Scientist: The target is a cupin domain-containing protein, with this sequence: MQITRSSVATVKGPADWFTGDVYIDAVAAAPDPSRVSANLVHFMPGARTHWHRHPLSQTVFVTEGVGLCQRRGGPVEVIRPGDRVLFEAYEEHWHGAAPDRLMVHLAINEGDEHHAVVHWGEPVTDDEYRAEPAG

The starting minibinder is: MVEYRRKVTIRGKEATVEVESDGEVTTSNPELEVKLLNLPVAVLVTDEEGTVYFFPLSSFERVSQ

Backbone model:
Amino acid sequence: MQITRSSVATVKGPADWFTGDVYIDAVAAAPDPSRVSANLVHFMPGARTHWHRHPLSQTVFVTEGVGLCQRRGGPVEVIRPGDRVLFEAYEEHWHGAAPDRLMVHLAINEGDEHHAVVHWGEPVTDDEYRAEPAG
Amino acid sequence: MVEYRRKVTIRGKEATVEVESDGEVTTSNPELEVKLLNLPVAVLVTDEEGTVYFFPLSSFERVSQ
Repeated sequence: MQITRSSVATVKGPADWFTGDVYIDAVAAAPDPSRVSANLVHFMPGARTHWHRHPLSQTVFVTEGVGLCQRRGGPVEVIRPGDRVLFEAYEEHWHGAAPDRLMVHLAINEGDEHHAVVHWGEPVTDDEYRAEPAG
Repeated sequence: MVEYRRKVTIRGKEATVEVESDGEVTTSNPELEVKLLNLPVAVLVTDEEGTVYFFPLSSFERVSQ
């Protein structure tokens, strides 16, 4: 049993992976042979990931605010606290905060047998980001 | 001084990743970018194609003295 206390410093998400201001609290880094990792990710209003995909899967569980997500070729979807999204292996996608609300979610990721967890792509453009959400 | 060390294989190429006692992270392969997730969780290694590799700190060898 390992207890990590809440006094762990928050890390700013790098501009190579995010547009806008994003802050990350590490939650889990499972020891071998497990390859599960988890982070609590805080998106400031308008902030979002770049387009990306995972060799396995990512689960996003929204805890606060109002978020947006989109798979390549699909509509922008609104996500709210309690919603959870499963991004499938190699499904290109993004997620982030609404333009005028912050969003916080837990992200659960799986590393493959080579420890790869994510393949980062291009920034989400303002036009893509502002596309009218479904519903 | 180096506190943790691990060999990694990224795209078929070996590299050594080291974590110093002050938290600085280095690698023997300059094409890789390395980061330590703060206290004491994991090292992230990024290759030049934007793939990120996740190594829990528990998978590193502790370097004594």

Colleague: All structures and binding effects here are computed, and would need experiments to confirm them.

Scientist: What does changing the binder's F to K at position 54 do?

Colleague: Predicted binding is reduced. F54 lies against target A29, S37 and V117 while its backbone pairs with H115. With lysine, the binder cannot be placed reliably, perhaps because a charge suits this largely nonpolar patch poorly. The starting design remains the parent.

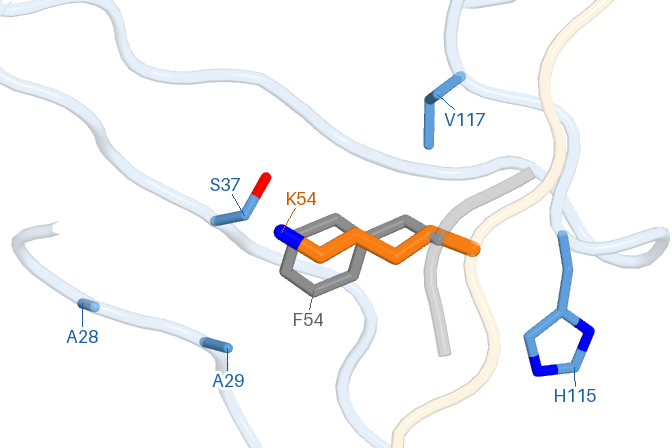
F to K at position 54, with the old side chain gray, the new one orange, and target A28, A29, S37, H115 and V117 blue. Each close-up shows one of several predicted models, with close polar atoms joined by dashes; only those that persist from model to model count as bonds in the text.

Scientist: What about K to R at position 7, L to M at 37, V to L at 41 and F to L at 54?

Colleague: A large predicted gain makes this mutant the parent. In a binder loop, V41 touched target A26 and A29; the longer leucine reaches T4, A26, V27 and A28. Binder L54 gives up target A29 but keeps S37, V117 and H115. Binder M37 grazes target V11, and position 7 still makes no lasting contact. Broader loop packing may help, but these edits are not separated.

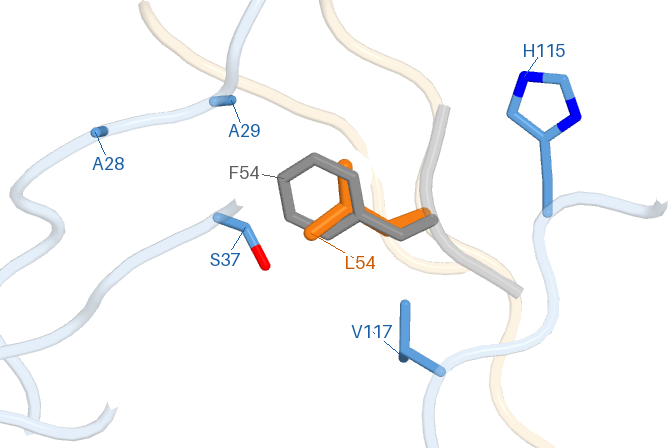
F to L at position 54, beside target A28, A29, S37, H115 and V117.

Scientist: How does N to E at position 38 fare?

Colleague: Predicted binding is greatly reduced. N38 rested on target A26, whereas glutamate finds no stable partner. The binder shifts, losing the salt bridge from its K35 to target D16 and the contact from its L41 to target T4. A negative charge may be unwelcome beside this nonpolar surface.

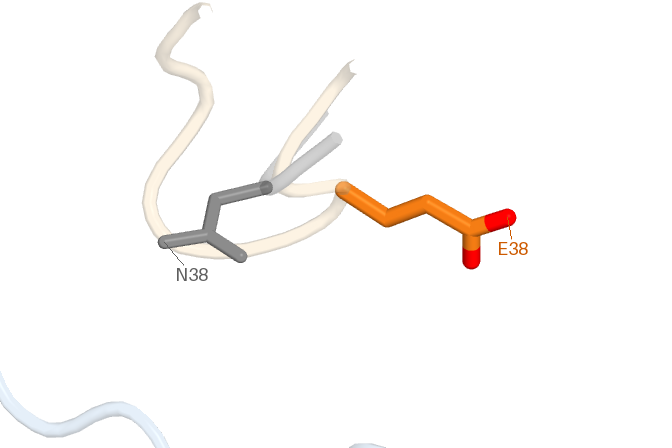
N to E at position 38, with the old binder overlaid on the new pose.

Scientist: And N to H at position 38, L to R at 41, E to A at 49 and Y to N at 53?

Colleague: That gives a large predicted loss. R41 loses leucine's packing, H38 only brushes target A26, and position 49 stays marginal against target W120. Binder N53 retains target H115 and A116, adding a hydrogen bond to the latter's backbone. The lost loop packing plausibly outweighs that bond.

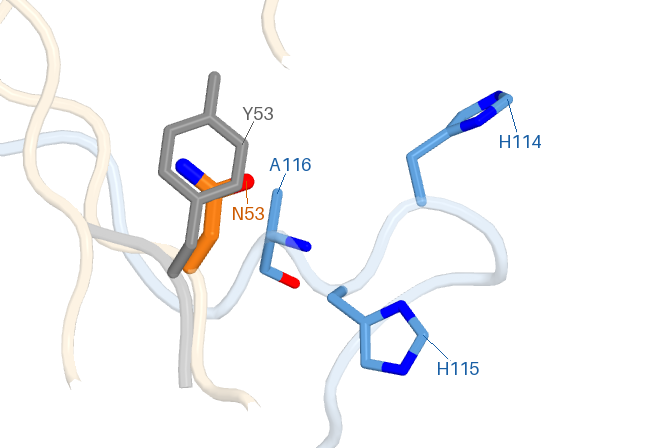
Y to N at position 53, near target H114, H115 and A116.

Scientist: What happens with T to D at position 51?

Colleague: Predicted binding is reduced. Both residues touch target H119 and hydrogen-bond to it, so the contacts do not explain the difference.

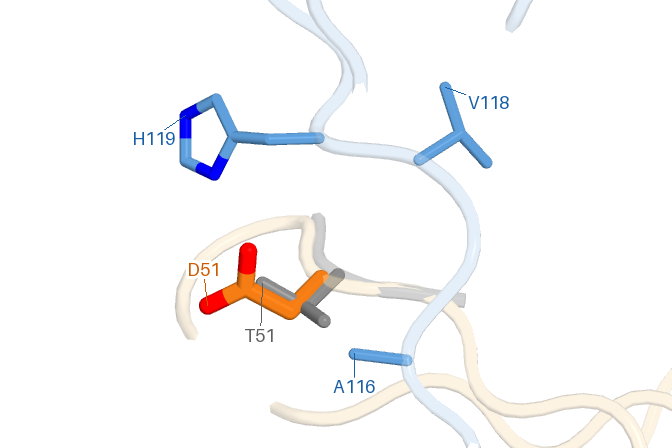
T to D at position 51, with target A116, V118 and H119.

Scientist: What about V to W at position 52?

Colleague: The predicted loss is large. Valine nestled against target W17, V117 and V118. Tryptophan preserves the backbone hydrogen bonds but lies against V118 and W120, suggesting that its bulky ring cannot fit the space beside W17.

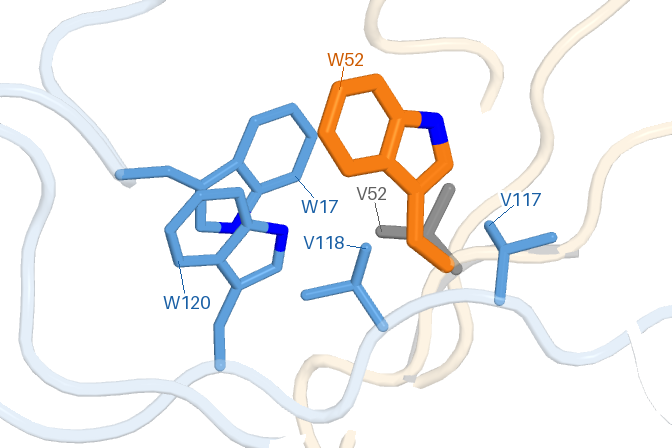
V to W at position 52, among target W17, V117, V118 and W120.

Scientist: Suppose the edits are L to Y at position 39, L to V at 41, V to M at 52 and F to Q at 55?

Colleague: Predicted binding is sharply reduced, with no dependable bound arrangement. In the parent, L41 covers the target patch around A26, V52 meets target W17 and F55 meets target H115, while L39 skims target V8. Several supports may be disturbed together.

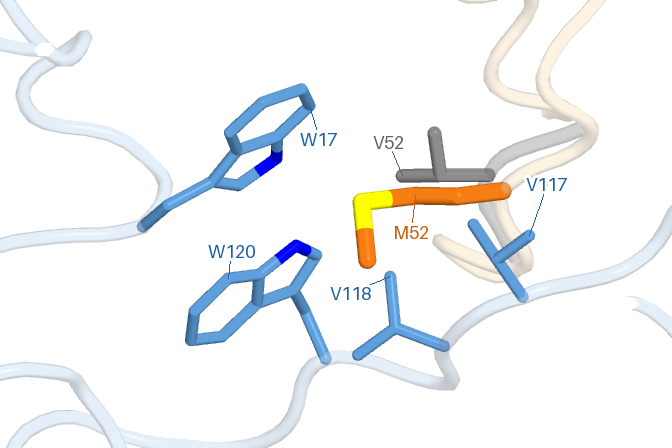
V to M at position 52, overlaid on the parent's pose beside target W17, V117, V118 and W120.

Scientist: What does L to G at position 54 give?

Colleague: A large predicted loss. The backbone still pairs with target H115, but glycine has no side chain to cover S37 and V117. Binder K35 also loses its salt bridge. Strand pairing apparently needs side-chain packing to support it, and glycine's flexibility may add to the cost.

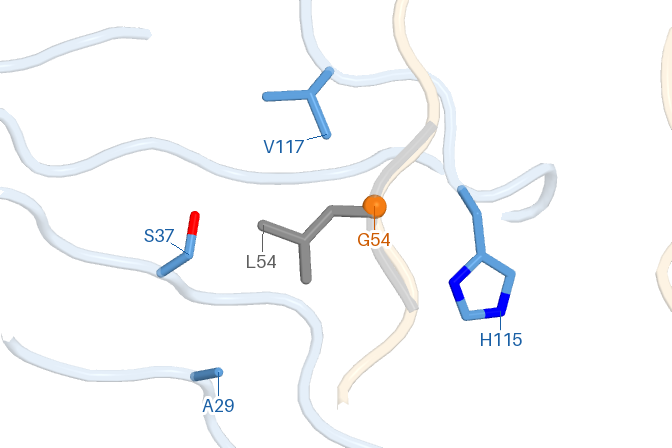
L to G at position 54, with target A29, S37, H115 and V117.

Scientist: How about A to S at position 42, V to T at 52, L to A at 54 and F to L at 55?

Colleague: This mutant has reduced predicted binding. T52 keeps target W17 and V117 and hydrogen-bonds to W120, but stops packing against V118. Binder A54 keeps target V117 and loses S37. Contacts at positions 42 and 55 stay alike. Thinner packing along the strand could be responsible.

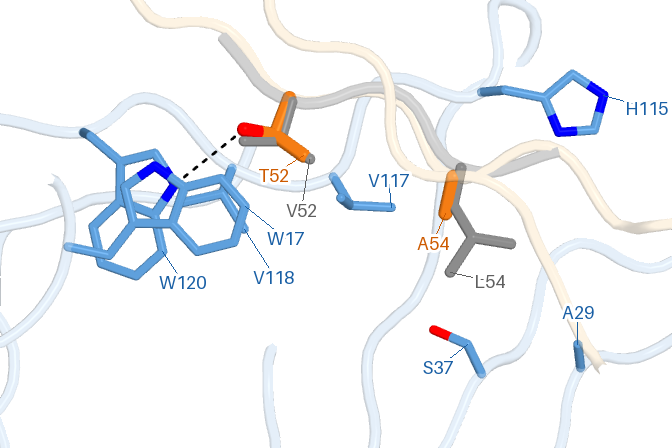
V to T at position 52 and L to A at 54, with target W17, A29, S37, H115, V117, V118 and W120.

Scientist: And K to R at position 35?

Colleague: Predicted binding is greatly reduced. Lysine formed a salt bridge with target D16 and leaned on W17. Arginine keeps the charge, yet yields no reliable placement. Its broad, flat tip may fit poorly there.

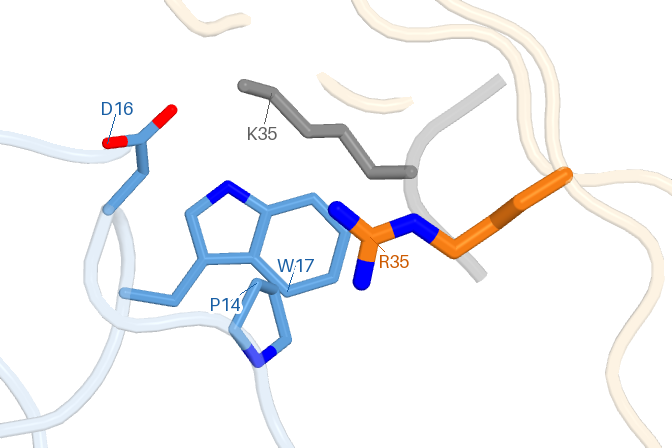
K to R at position 35, overlaid on the parent's pose near target P14, D16 and W17.

Scientist: What comes of L to D at position 41, L to F at 44, L to F at 54 and P to T at 56?

Colleague: The result is a large predicted loss. D41 lets go of the target patch around A26, and F44 loses leucine's contact with target W17. Binder F54 regains target A29, while T56 trades target A30 for P31. The vacated nonpolar surfaces are a likely cause, though no edit is isolated.

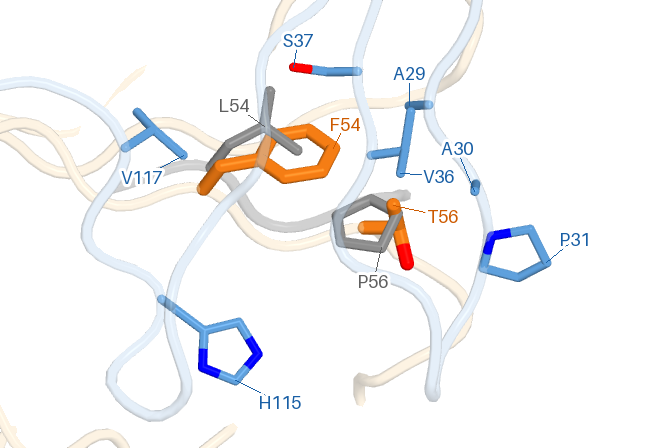
L to F at position 54 and P to T at 56, with target A29, A30, P31, V36, S37, H115 and V117.

Scientist: What about L to N at position 41, T to R at 51, L to R at 54 and P to T at 56?

Colleague: Predicted binding is strongly reduced. N41 reaches only target A29, R51 loses the hydrogen bond to target H119, and T56 makes only glancing contacts. Binder R54 still lies against target S37 and V117. Several weakened contacts may add up.

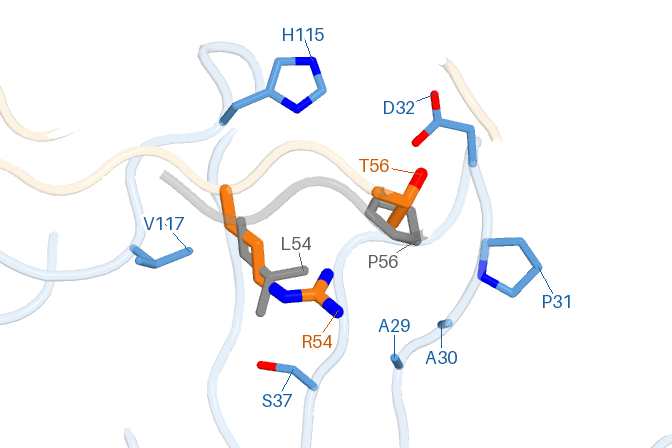
L to R at position 54 and P to T at 56, with target A29, A30, P31, D32, S37, H115 and V117.

Scientist: How does P to I at position 40 fare?

Colleague: Predicted binding is improved, and this mutant becomes the parent. Proline touched target V8; isoleucine reaches both V8 and V11. Its branched hydrocarbon side chain probably shields more of these valines from water.

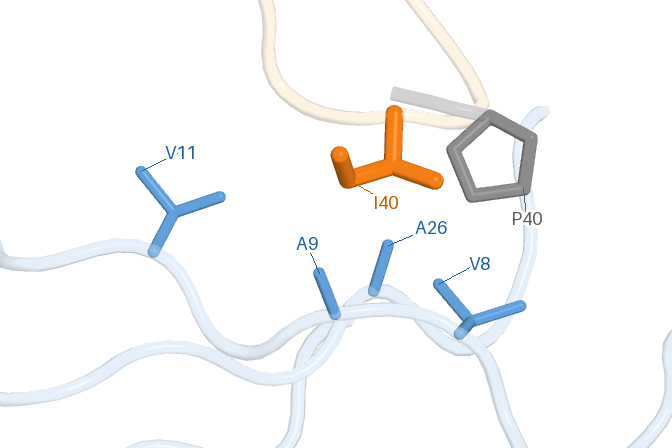
P to I at position 40, with the old binder overlaid on the new pose near target V8, A9, V11 and A26.

Scientist: And P to E at position 56?

Colleague: There is a large predicted loss. Glutamate keeps target A29 and A30 and adds P31. Elsewhere, however, binder M37 leaves target P14 and W17, and target D16 loses its salt bridge and has the like-charged binder E33 nearby. These indirect changes may matter more than the local contact.

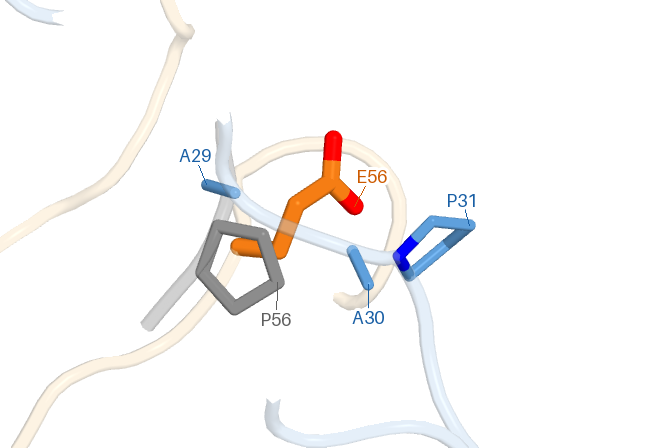
P to E at position 56, beside target A29, A30 and P31.

Scientist: Suppose the edits are I to F at position 40, L to I at 41, Y to L at 53 and F to H at 55?

Colleague: Predicted binding is greatly reduced, and no trustworthy complex emerges. The parent's I40 and L41 cover target V8, V11 and A26 through A28, while its Y53 and F55 meet target H115. The loop stays hydrophobic, so shape may matter, but the strand edits could equally be responsible.

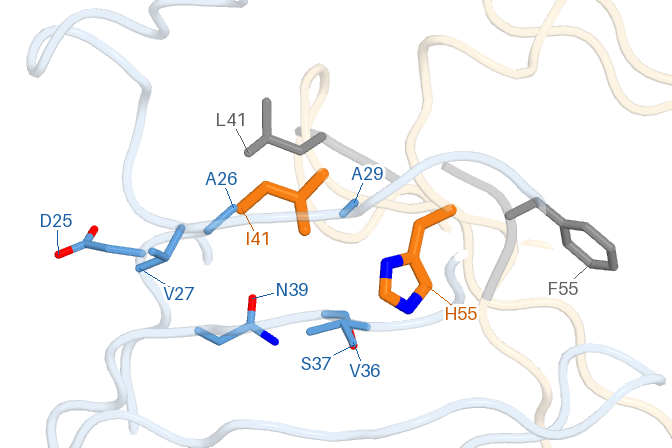
L to I at position 41 and F to H at 55, overlaid on the parent's pose with target D25, A26, V27, A29, V36, S37 and N39.

Scientist: What does L to T at position 39 do?

Colleague: It brings a large predicted loss. In this parent, leucine sits against target V11 and I24; threonine merely brushes V8 and A26. Binder M37, I40 and L41 also lose some packing. A shorter, more polar side chain seems unable to seat the loop as well.

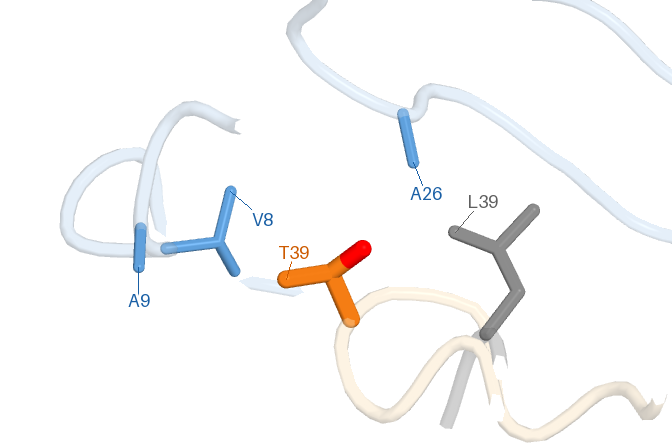
L to T at position 39, with the old binder overlaid on the new pose near target V8, A9 and A26.

Scientist: And L to A at position 41?

Colleague: Predicted binding is sharply reduced. Alanine loses leucine's hold on target A26, V27 and A28. Binder I40 picks up target A28 and A29, but binder K35 and M37 lose contacts. This single edit suggests that leucine's reach helps position the surrounding segment.

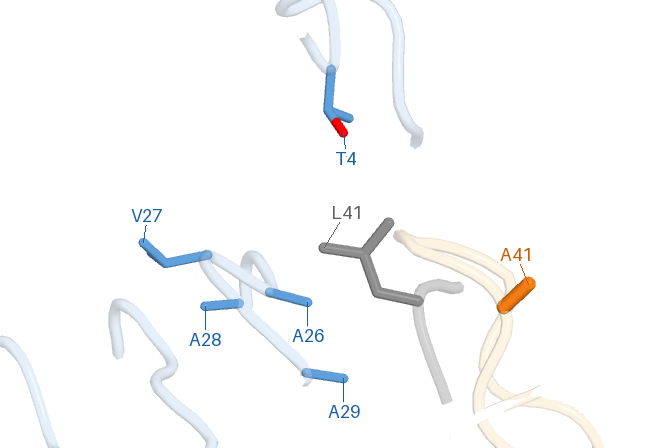
L to A at position 41, with target T4, A26, V27, A28 and A29.

Scientist: What about T to H at position 27?

Colleague: That is a predicted gain, and the mutant becomes the parent. Neither residue makes a lasting contact with the target, so the contacts leave this unexplained.

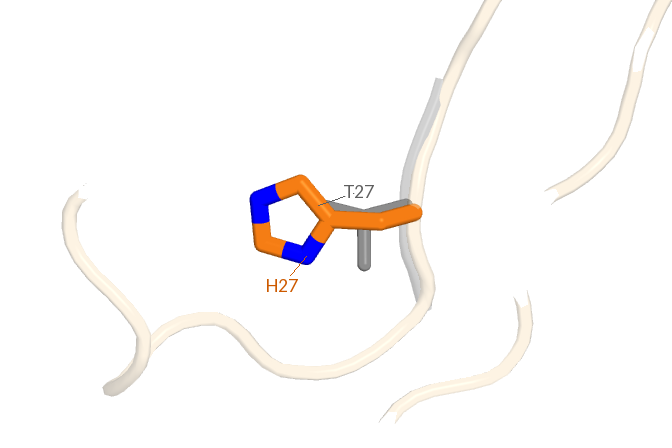
T to H at position 27 of the binder.

Scientist: How about R to K at position 6, L to E at 44, G to T at 50 and F to M at 55?

Colleague: The predicted loss is large, and the binder's placement becomes uncertain. In the parent, L44 meets target W17, G50 pairs with the backbone of target W120, F55 touches target H115, and R6 is peripheral. A charge beside W17 or crowding at position 50 could each contribute.

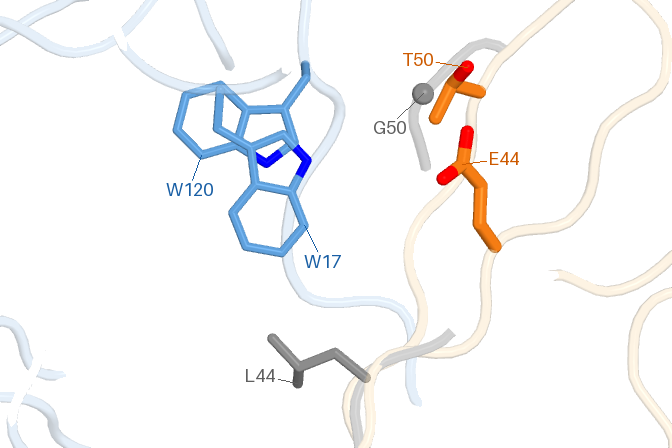
G to T at position 50 and L to E at 44, overlaid on the parent's pose beside target W17 and W120.

Scientist: Which design is best overall?

Colleague: The parent carrying H27, whose predicted binding is greatly improved over the start. It also keeps R7, M37, I40, L41 and L54, and its interface is modelled with confidence.

Its sequence is: MVEYRRRVTIRGKEATVEVESDGEVTHSNPELEVKLMNLILAVLVTDEEGTVYLFPLSSFERVSQ

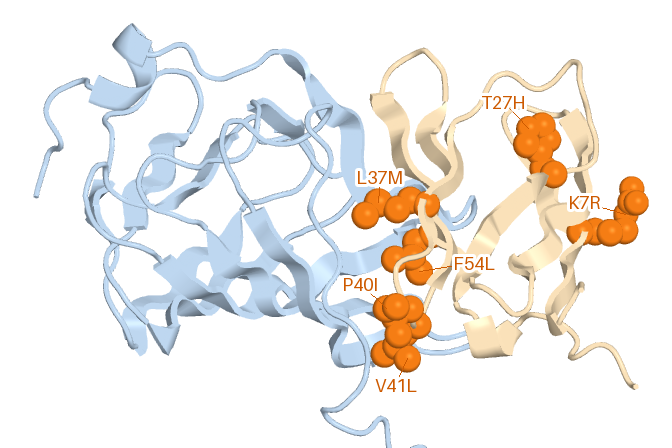
The final complex, with the target pale blue, the binder pale orange, and side chains that differ from the start as orange spheres.

Scientist: So what does this target want from a binder?

Colleague: The predictions favor a binder strand that pairs with the target backbone between H115 and W120. Along it, they favor threonine at 51, a compact valine at 52 and a substantial hydrophobic side chain at 54, followed by proline at 56. Binder G50, Y53 and F55 also make contact, though their individual importance is unresolved.

They also favor an aliphatic binder loop, L39, I40 and L41, spread over target V8, V11, I24 and A26 through A28. Binder M37 and L44 cover target W17, and lysine at 35 pairs with target D16.

The changes to avoid, by these predictions, are small side chains at binder positions 39, 41 or 54, tryptophan at 52, acidic residues at 38, 51 or 56, lysine at 54 and arginine at 35.